User: A tryptophan on a β-strand, with valine and leucine side chains nearby, marks this site on a pyridoxamine 5'-phosphate oxidase family protein from Actinomycetota.

Target: MPPAPTLVAEATRRSGVVWVGSPTAAPTLVWHLWHDDAVYVVCGGSEQSLPALGPTATVTVRSKSGSRVVDWAASVHRVEPGTERWVEVAPLLAAARLNAADAAGLIARWATSSTVLRLSPTGVV

Starting minibinder: MSEAERREKRIMKMFEKEIEKLPPSIRESVKKQLRTVINNNPQASLKQIELFFDEVVDFMLALASQ

How do the two meet?

Advisor: Every structure and outcome here is computed, with no experimental check. That tryptophan, target Trp19, touches binder Gln33 and Phe59. From the binder's third helix, Phe52 covers target Val17, Leu29, Val30 and Trp31, while Glu55 and Asp58 form salt bridges with target Arg62. In the second helix, Asn40 makes a backbone-to-backbone hydrogen bond with target Ser49.

User: What do the binder mutations Q48L and L61K do in the first trial?

Advisor: They are predicted to strengthen binding, and give the new working design. Binder Gln48 lies against target Leu98, whereas Leu48 meets target Trp31, a suitable partner for a nonpolar side chain. Position 61 has no lasting contact as leucine or lysine, though its share cannot be separated.

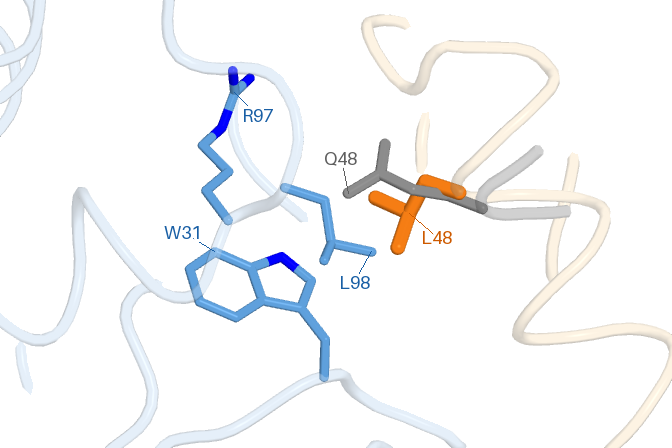
Q48L near target Trp31, Arg97 and Leu98, with the old side chain gray, the new one orange and target residues blue. Dashes in these pictures mark polar contacts in a single prediction; a bond that most other predictions lack is treated as absent in the text.

User: And Q33Y with N41L?

Advisor: Predicted binding weakens sharply, so neither is kept. Binder Gln33 rests on target Trp19, and Asn41 on target Gln48. Both replacements are larger and less polar, but the variant has no reliable placement to show what they do.

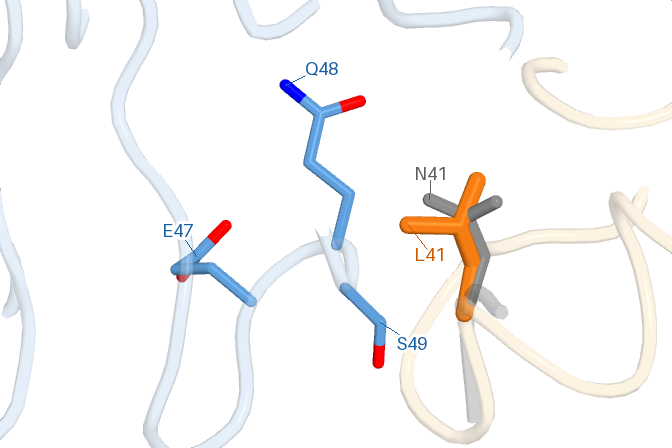
N41L, overlaid on the earlier pose, near target Glu47, Gln48 and Ser49.

User: What about D58T and F59V?

Advisor: This pair is predicted to weaken binding and is dropped. The new contacts are uncertain, but threonine lacks the charge that pairs binder Asp58 with target Arg62, and valine may cover less of target Trp19, Thr60 and Val69 than the phenylalanine does.

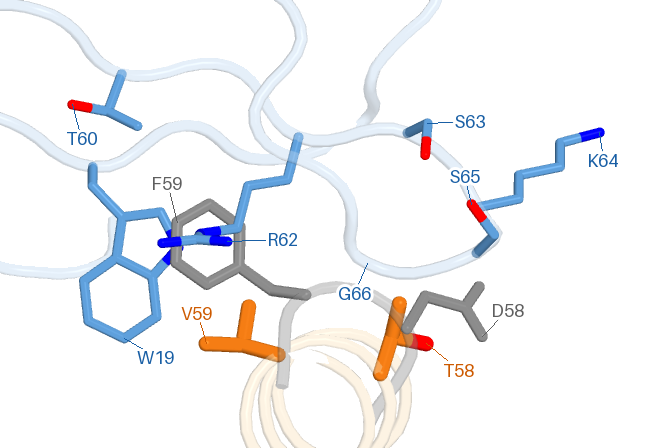
F59V and D58T with target Trp19, Thr60 and Arg62.

User: How do Q43G and E55D fare?

Advisor: They are expected to weaken binding greatly, and the working design stands. Glycine removes the binder loop side chain beside target Ser46. Aspartate keeps the charge of binder Glu55 but is a carbon shorter, perhaps too short for target Arg62. No dependable pose confirms either idea.

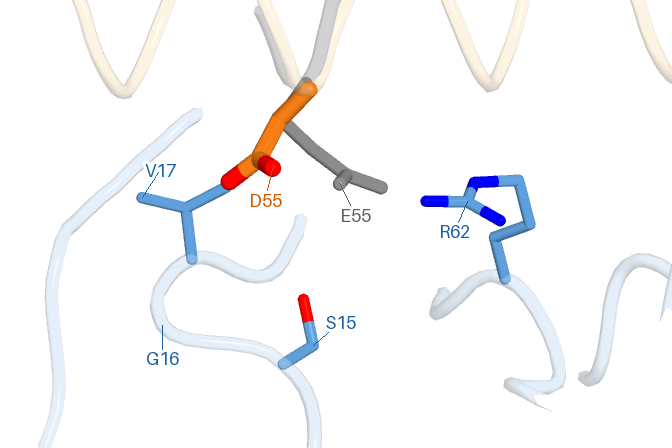
E55D, placed on the earlier pose, near target Val17 and Arg62.

User: What happens with N40T and S45L?

Advisor: Modelled binding weakens greatly, and both are discarded. Leucine has no hydroxyl to replace that of binder Ser45, which hydrogen-bonds to target Asn99. Threonine branches close to the backbone and might disturb the bond to target Ser49, though the variant's position is unresolved.

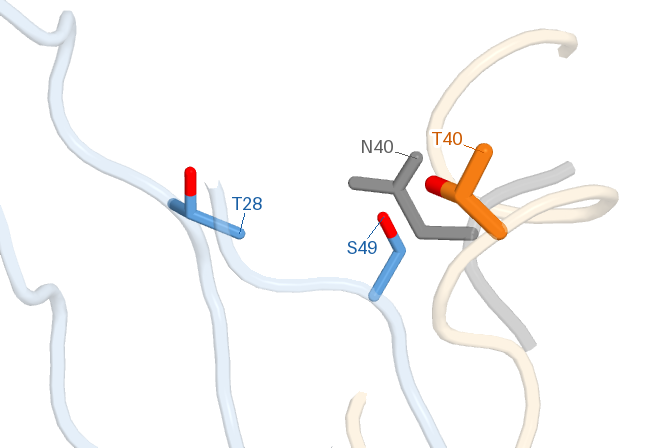
N40T beside target Thr28 and Ser49.

User: And N40Q with E55D?

Advisor: These are also predicted to weaken binding severely and are left out. With no trustworthy pose, the cause could lie at target Ser49, Arg62 or both. Binder Asp55 recurs in a large loss, which casts suspicion on it without isolating it.

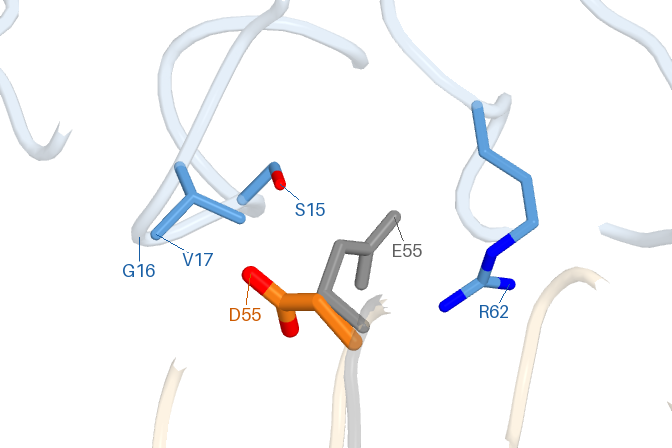
E55D, superimposed on the earlier pose, with target Gly16, Val17 and Arg62.

User: What do D58F and F59R give?

Advisor: Together they are predicted to strengthen binding, and both enter the working design. Binder Phe58 gives up the aspartate's salt bridge but lies against target Arg62, Ser67 and Arg68, where a broad ring may offer more than the charge does. Binder Arg59 keeps target Trp19 while losing Thr60 and Val69.

The pose also shifts. Binder Glu55 gains target Leu29 and binder Val56 gains target Trp19, while binder Phe52 leaves target Trp31 and binder Ala62 leaves target Arg62 and Ser67.

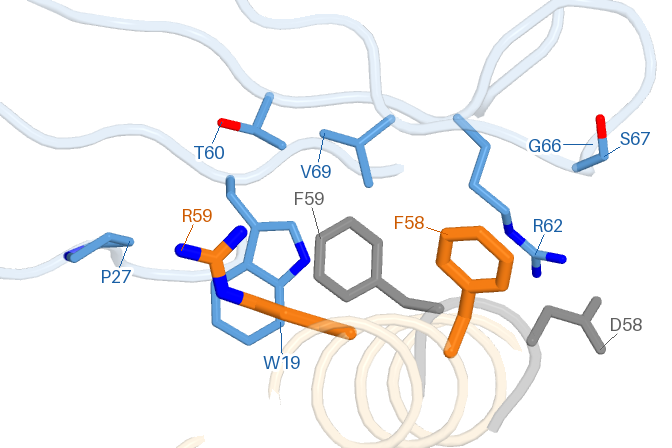
F59R and D58F among target Trp19, Arg62, Ser67 and Val69.

User: What about N40L and F58Q?

Advisor: A large weakening is predicted, so the working design is unchanged. Glutamine removes the ring lying along target Arg62, Ser67 and Arg68, and leucine replaces the asparagine at target Ser49. Either could matter, as no clear bound arrangement emerges.

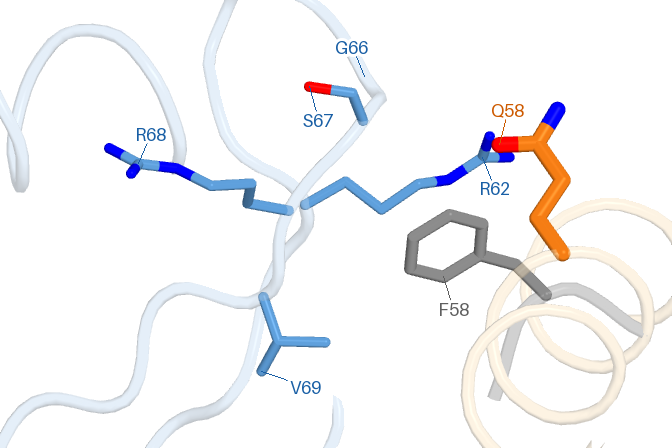
F58Q, overlaid on the earlier pose, near target Arg62, Ser67 and Arg68.

User: And Q43A with F58R?

Advisor: They are predicted to weaken binding and are not retained. Binder Ala43 rests on target Ser46, which the glutamine only grazes. Binder Arg58 leaves the phenylalanine's partners and hydrogen-bonds to the backbone of target Lys64.

Binder Phe52 regains target Trp31, and target Trp19 trades its contact with binder Val56 for a hydrogen bond to binder Glu55. Binder Arg59 now sits near target Arg62, so repulsion may add to the cost of losing the ring.

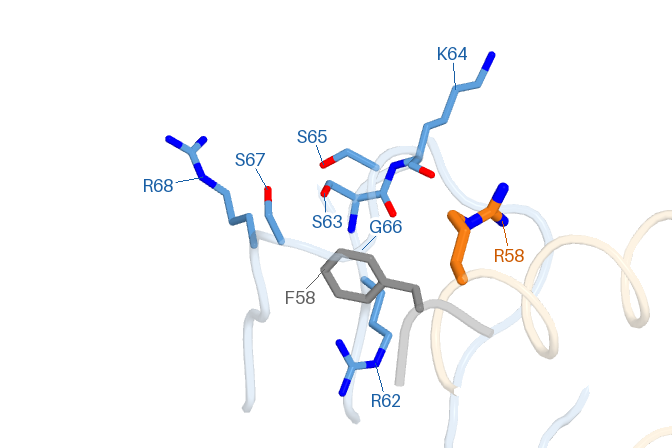
F58R with target Arg62, Lys64 and Ser67.

User: How does the trial of F52L and E55R go?

Advisor: Computed binding weakens greatly, and neither carries forward. The variant cannot be placed reliably, but arginine puts a positive charge where binder Glu55 pairs with target Arg62, making repulsion plausible. Leucine may also fit target Val17, Leu29 and Val30 less well than phenylalanine.

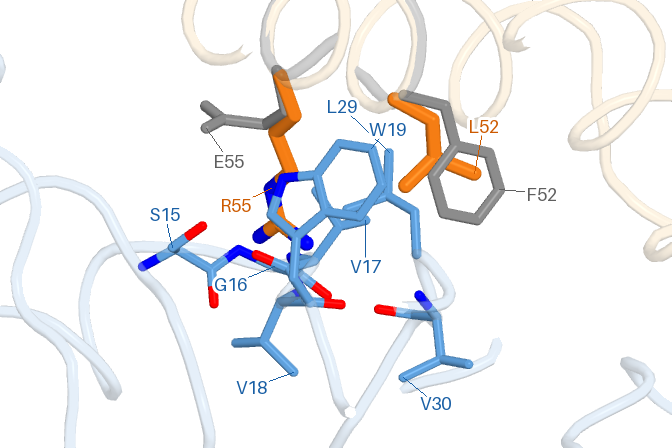
E55R and F52L, set on the earlier pose, near target Val17, Trp19 and Leu29.

User: What about L48Y and F52W?

Advisor: The pair is expected to weaken binding sharply and is set aside. Binder Leu48 meets target Trp31, and binder Phe52 covers target Val17, Leu29 and Val30. Larger rings may crowd this patch, though there is no firm pose to show it.

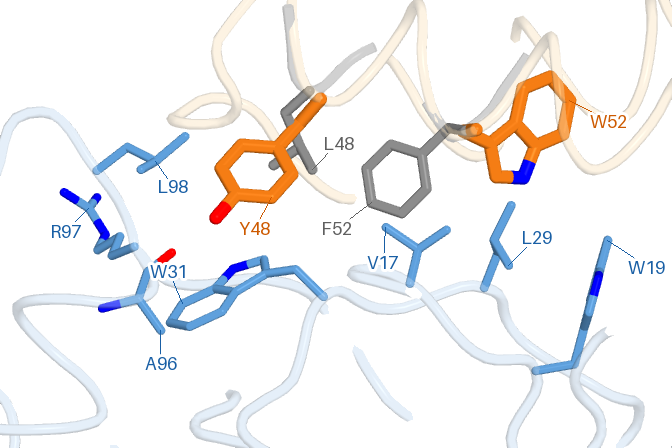
F52W and L48Y, overlaid on the earlier pose, near target Val17, Leu29, Trp31 and Leu98.

User: And N40M with E55Q?

Advisor: The prediction is much weaker binding, so both are dropped. Glutamine has roughly glutamate's size but cannot form the salt bridge with target Arg62, while methionine changes the residue at target Ser49. The resulting contacts are unknown.

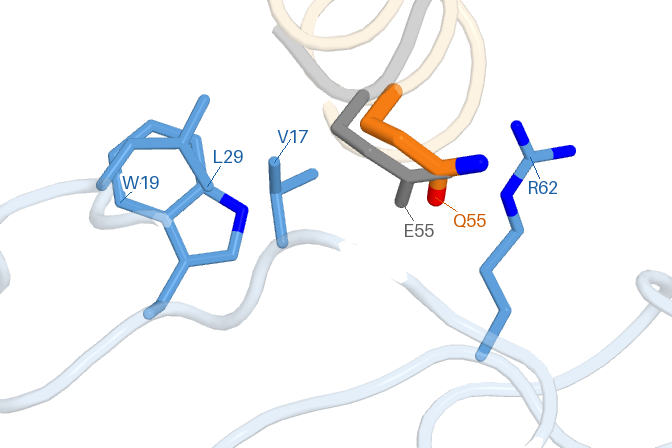
E55Q, placed on the earlier pose, with target Val17, Leu29 and Arg62.

User: What if E55Q comes with F52V?

Advisor: That too is predicted to weaken binding greatly, leaving the working design as it is. The charge facing target Arg62 is again gone, and valine may be too short to span target Val17, Leu29 and Val30. Both are inferences without a settled pose.

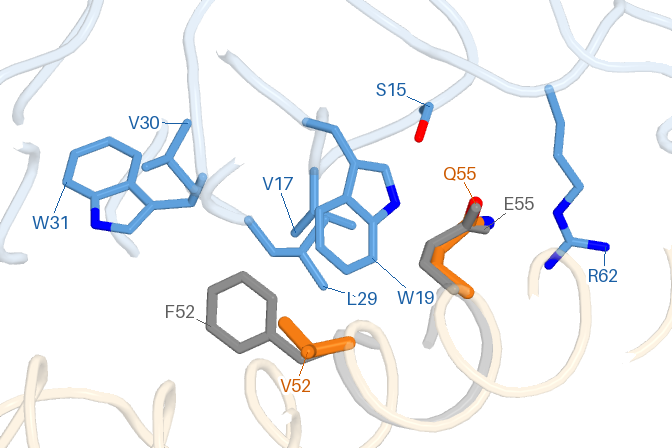
E55Q and F52V, superimposed on the earlier pose, near target Val17, Val30 and Arg62.

User: What do L51Y and R59K do?

Advisor: They weaken predicted binding by a wide margin and are not kept. Binder position 51 only brushes target Val17 before and after, and lysine touches target Trp19 as arginine does. These contacts do not explain the loss.

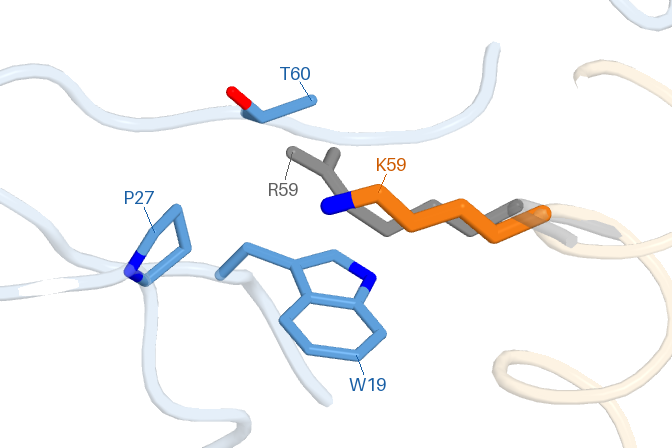
R59K beside target Trp19, Pro27 and Thr60.

User: And Q43E with F52M?

Advisor: These are predicted to strengthen binding greatly, and both join the working design. Binder Gln43 only skims target Ser46 and Arg97. Glu43 rests on that serine, forms salt bridges with target Arg97 and Arg109, and makes a backbone hydrogen bond to target Asn99. The arginines plausibly outweigh the like charge of nearby target Glu47.

Binder Met52, flexible and nonpolar, keeps the phenylalanine's contacts with target Val17, Leu29 and Val30. Binder Leu48 gains target Leu98, and binder Val37 loses target Leu29. The salt bridges are an appealing explanation, but neither mutation is tested alone.

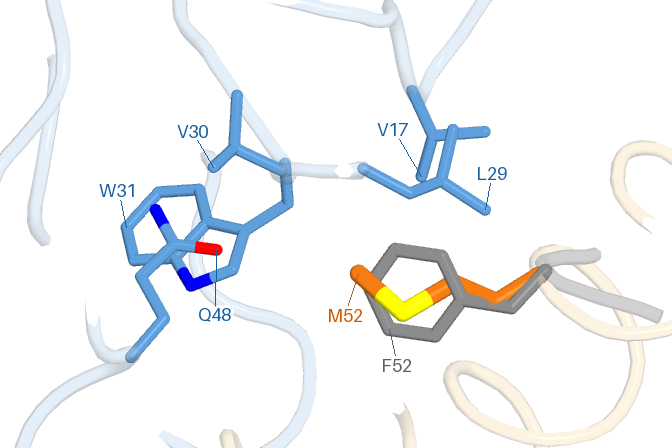
F52M with target Val17, Leu29, Val30 and Trp31.

User: What about L51I and R59T?

Advisor: Modelled binding strengthens, and both are kept. Binder Ile51 retains target Val17 but loses the leucine's contact with target Gly16. Binder Thr59 gives up target Pro27, stays against target Trp19 and adds a hydrogen bond to it, as suits a hydroxyl near an indole NH.

Binder Met52 also reaches target Trp31 and binder Phe58 reaches target Val69, although the backbone bond from binder Glu43 to target Asn99 is lost. The gain may reflect a better seating of the whole helix.

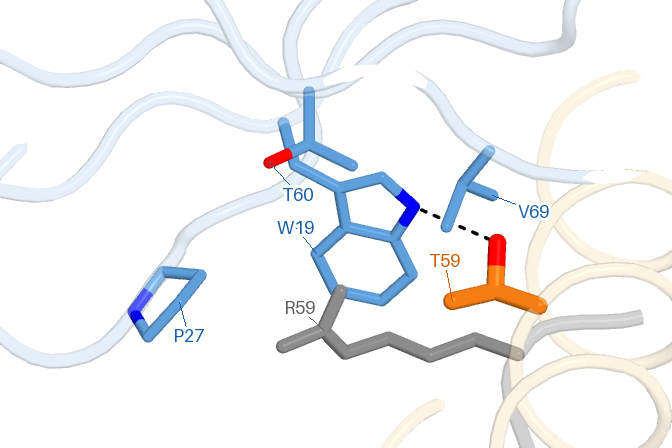
R59T near target Trp19, Pro27, Thr60 and Val69.

User: Which design is best overall?

Advisor: The one carrying Q43E, Q48L, L51I, F52M, D58F, F59T and L61K. It is predicted to bind far more strongly than the start, with a confidently modelled interface.

Final design: MSEAERREKRIMKMFEKEIEKLPPSIRESVKKQLRTVINNNPEASLKLIEIMFDEVVFTMKALASQ

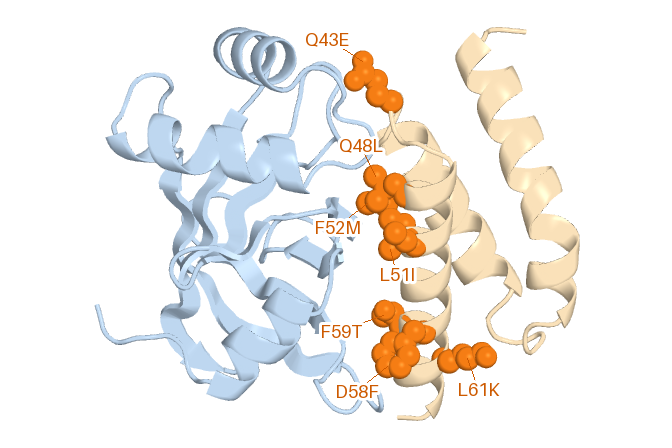
The final complex, with the target pale blue, the binder pale orange and side chains that differ from the start as orange spheres.

User: What does this target want from a binder?

Advisor: The predictions favor moderately sized nonpolar side chains at binder positions 48, 51 and 52, here leucine, isoleucine and methionine, over target Val17, Leu29, Val30, Trp31 and Leu98. They favor glutamates on either side, at 43 for target Arg97 and Arg109 and at 55 for target Arg62. A phenylalanine at 58 suits target Arg62 and the stretch from Gly66 to Val69. Binder Gln33, Val56 and a hydrogen-bonding Thr59 surround target Trp19, while binder Asn40 and Asn41 hold target Ser49 and Gln48.

Because the mutations come in pairs, the warnings are tentative. The predictions disfavor replacing binder Asn40, shortening Glu55 or removing its negative charge, putting tyrosine at 48 or 51, using leucine, valine or tryptophan at 52, and exchanging Phe58 for glutamine or arginine.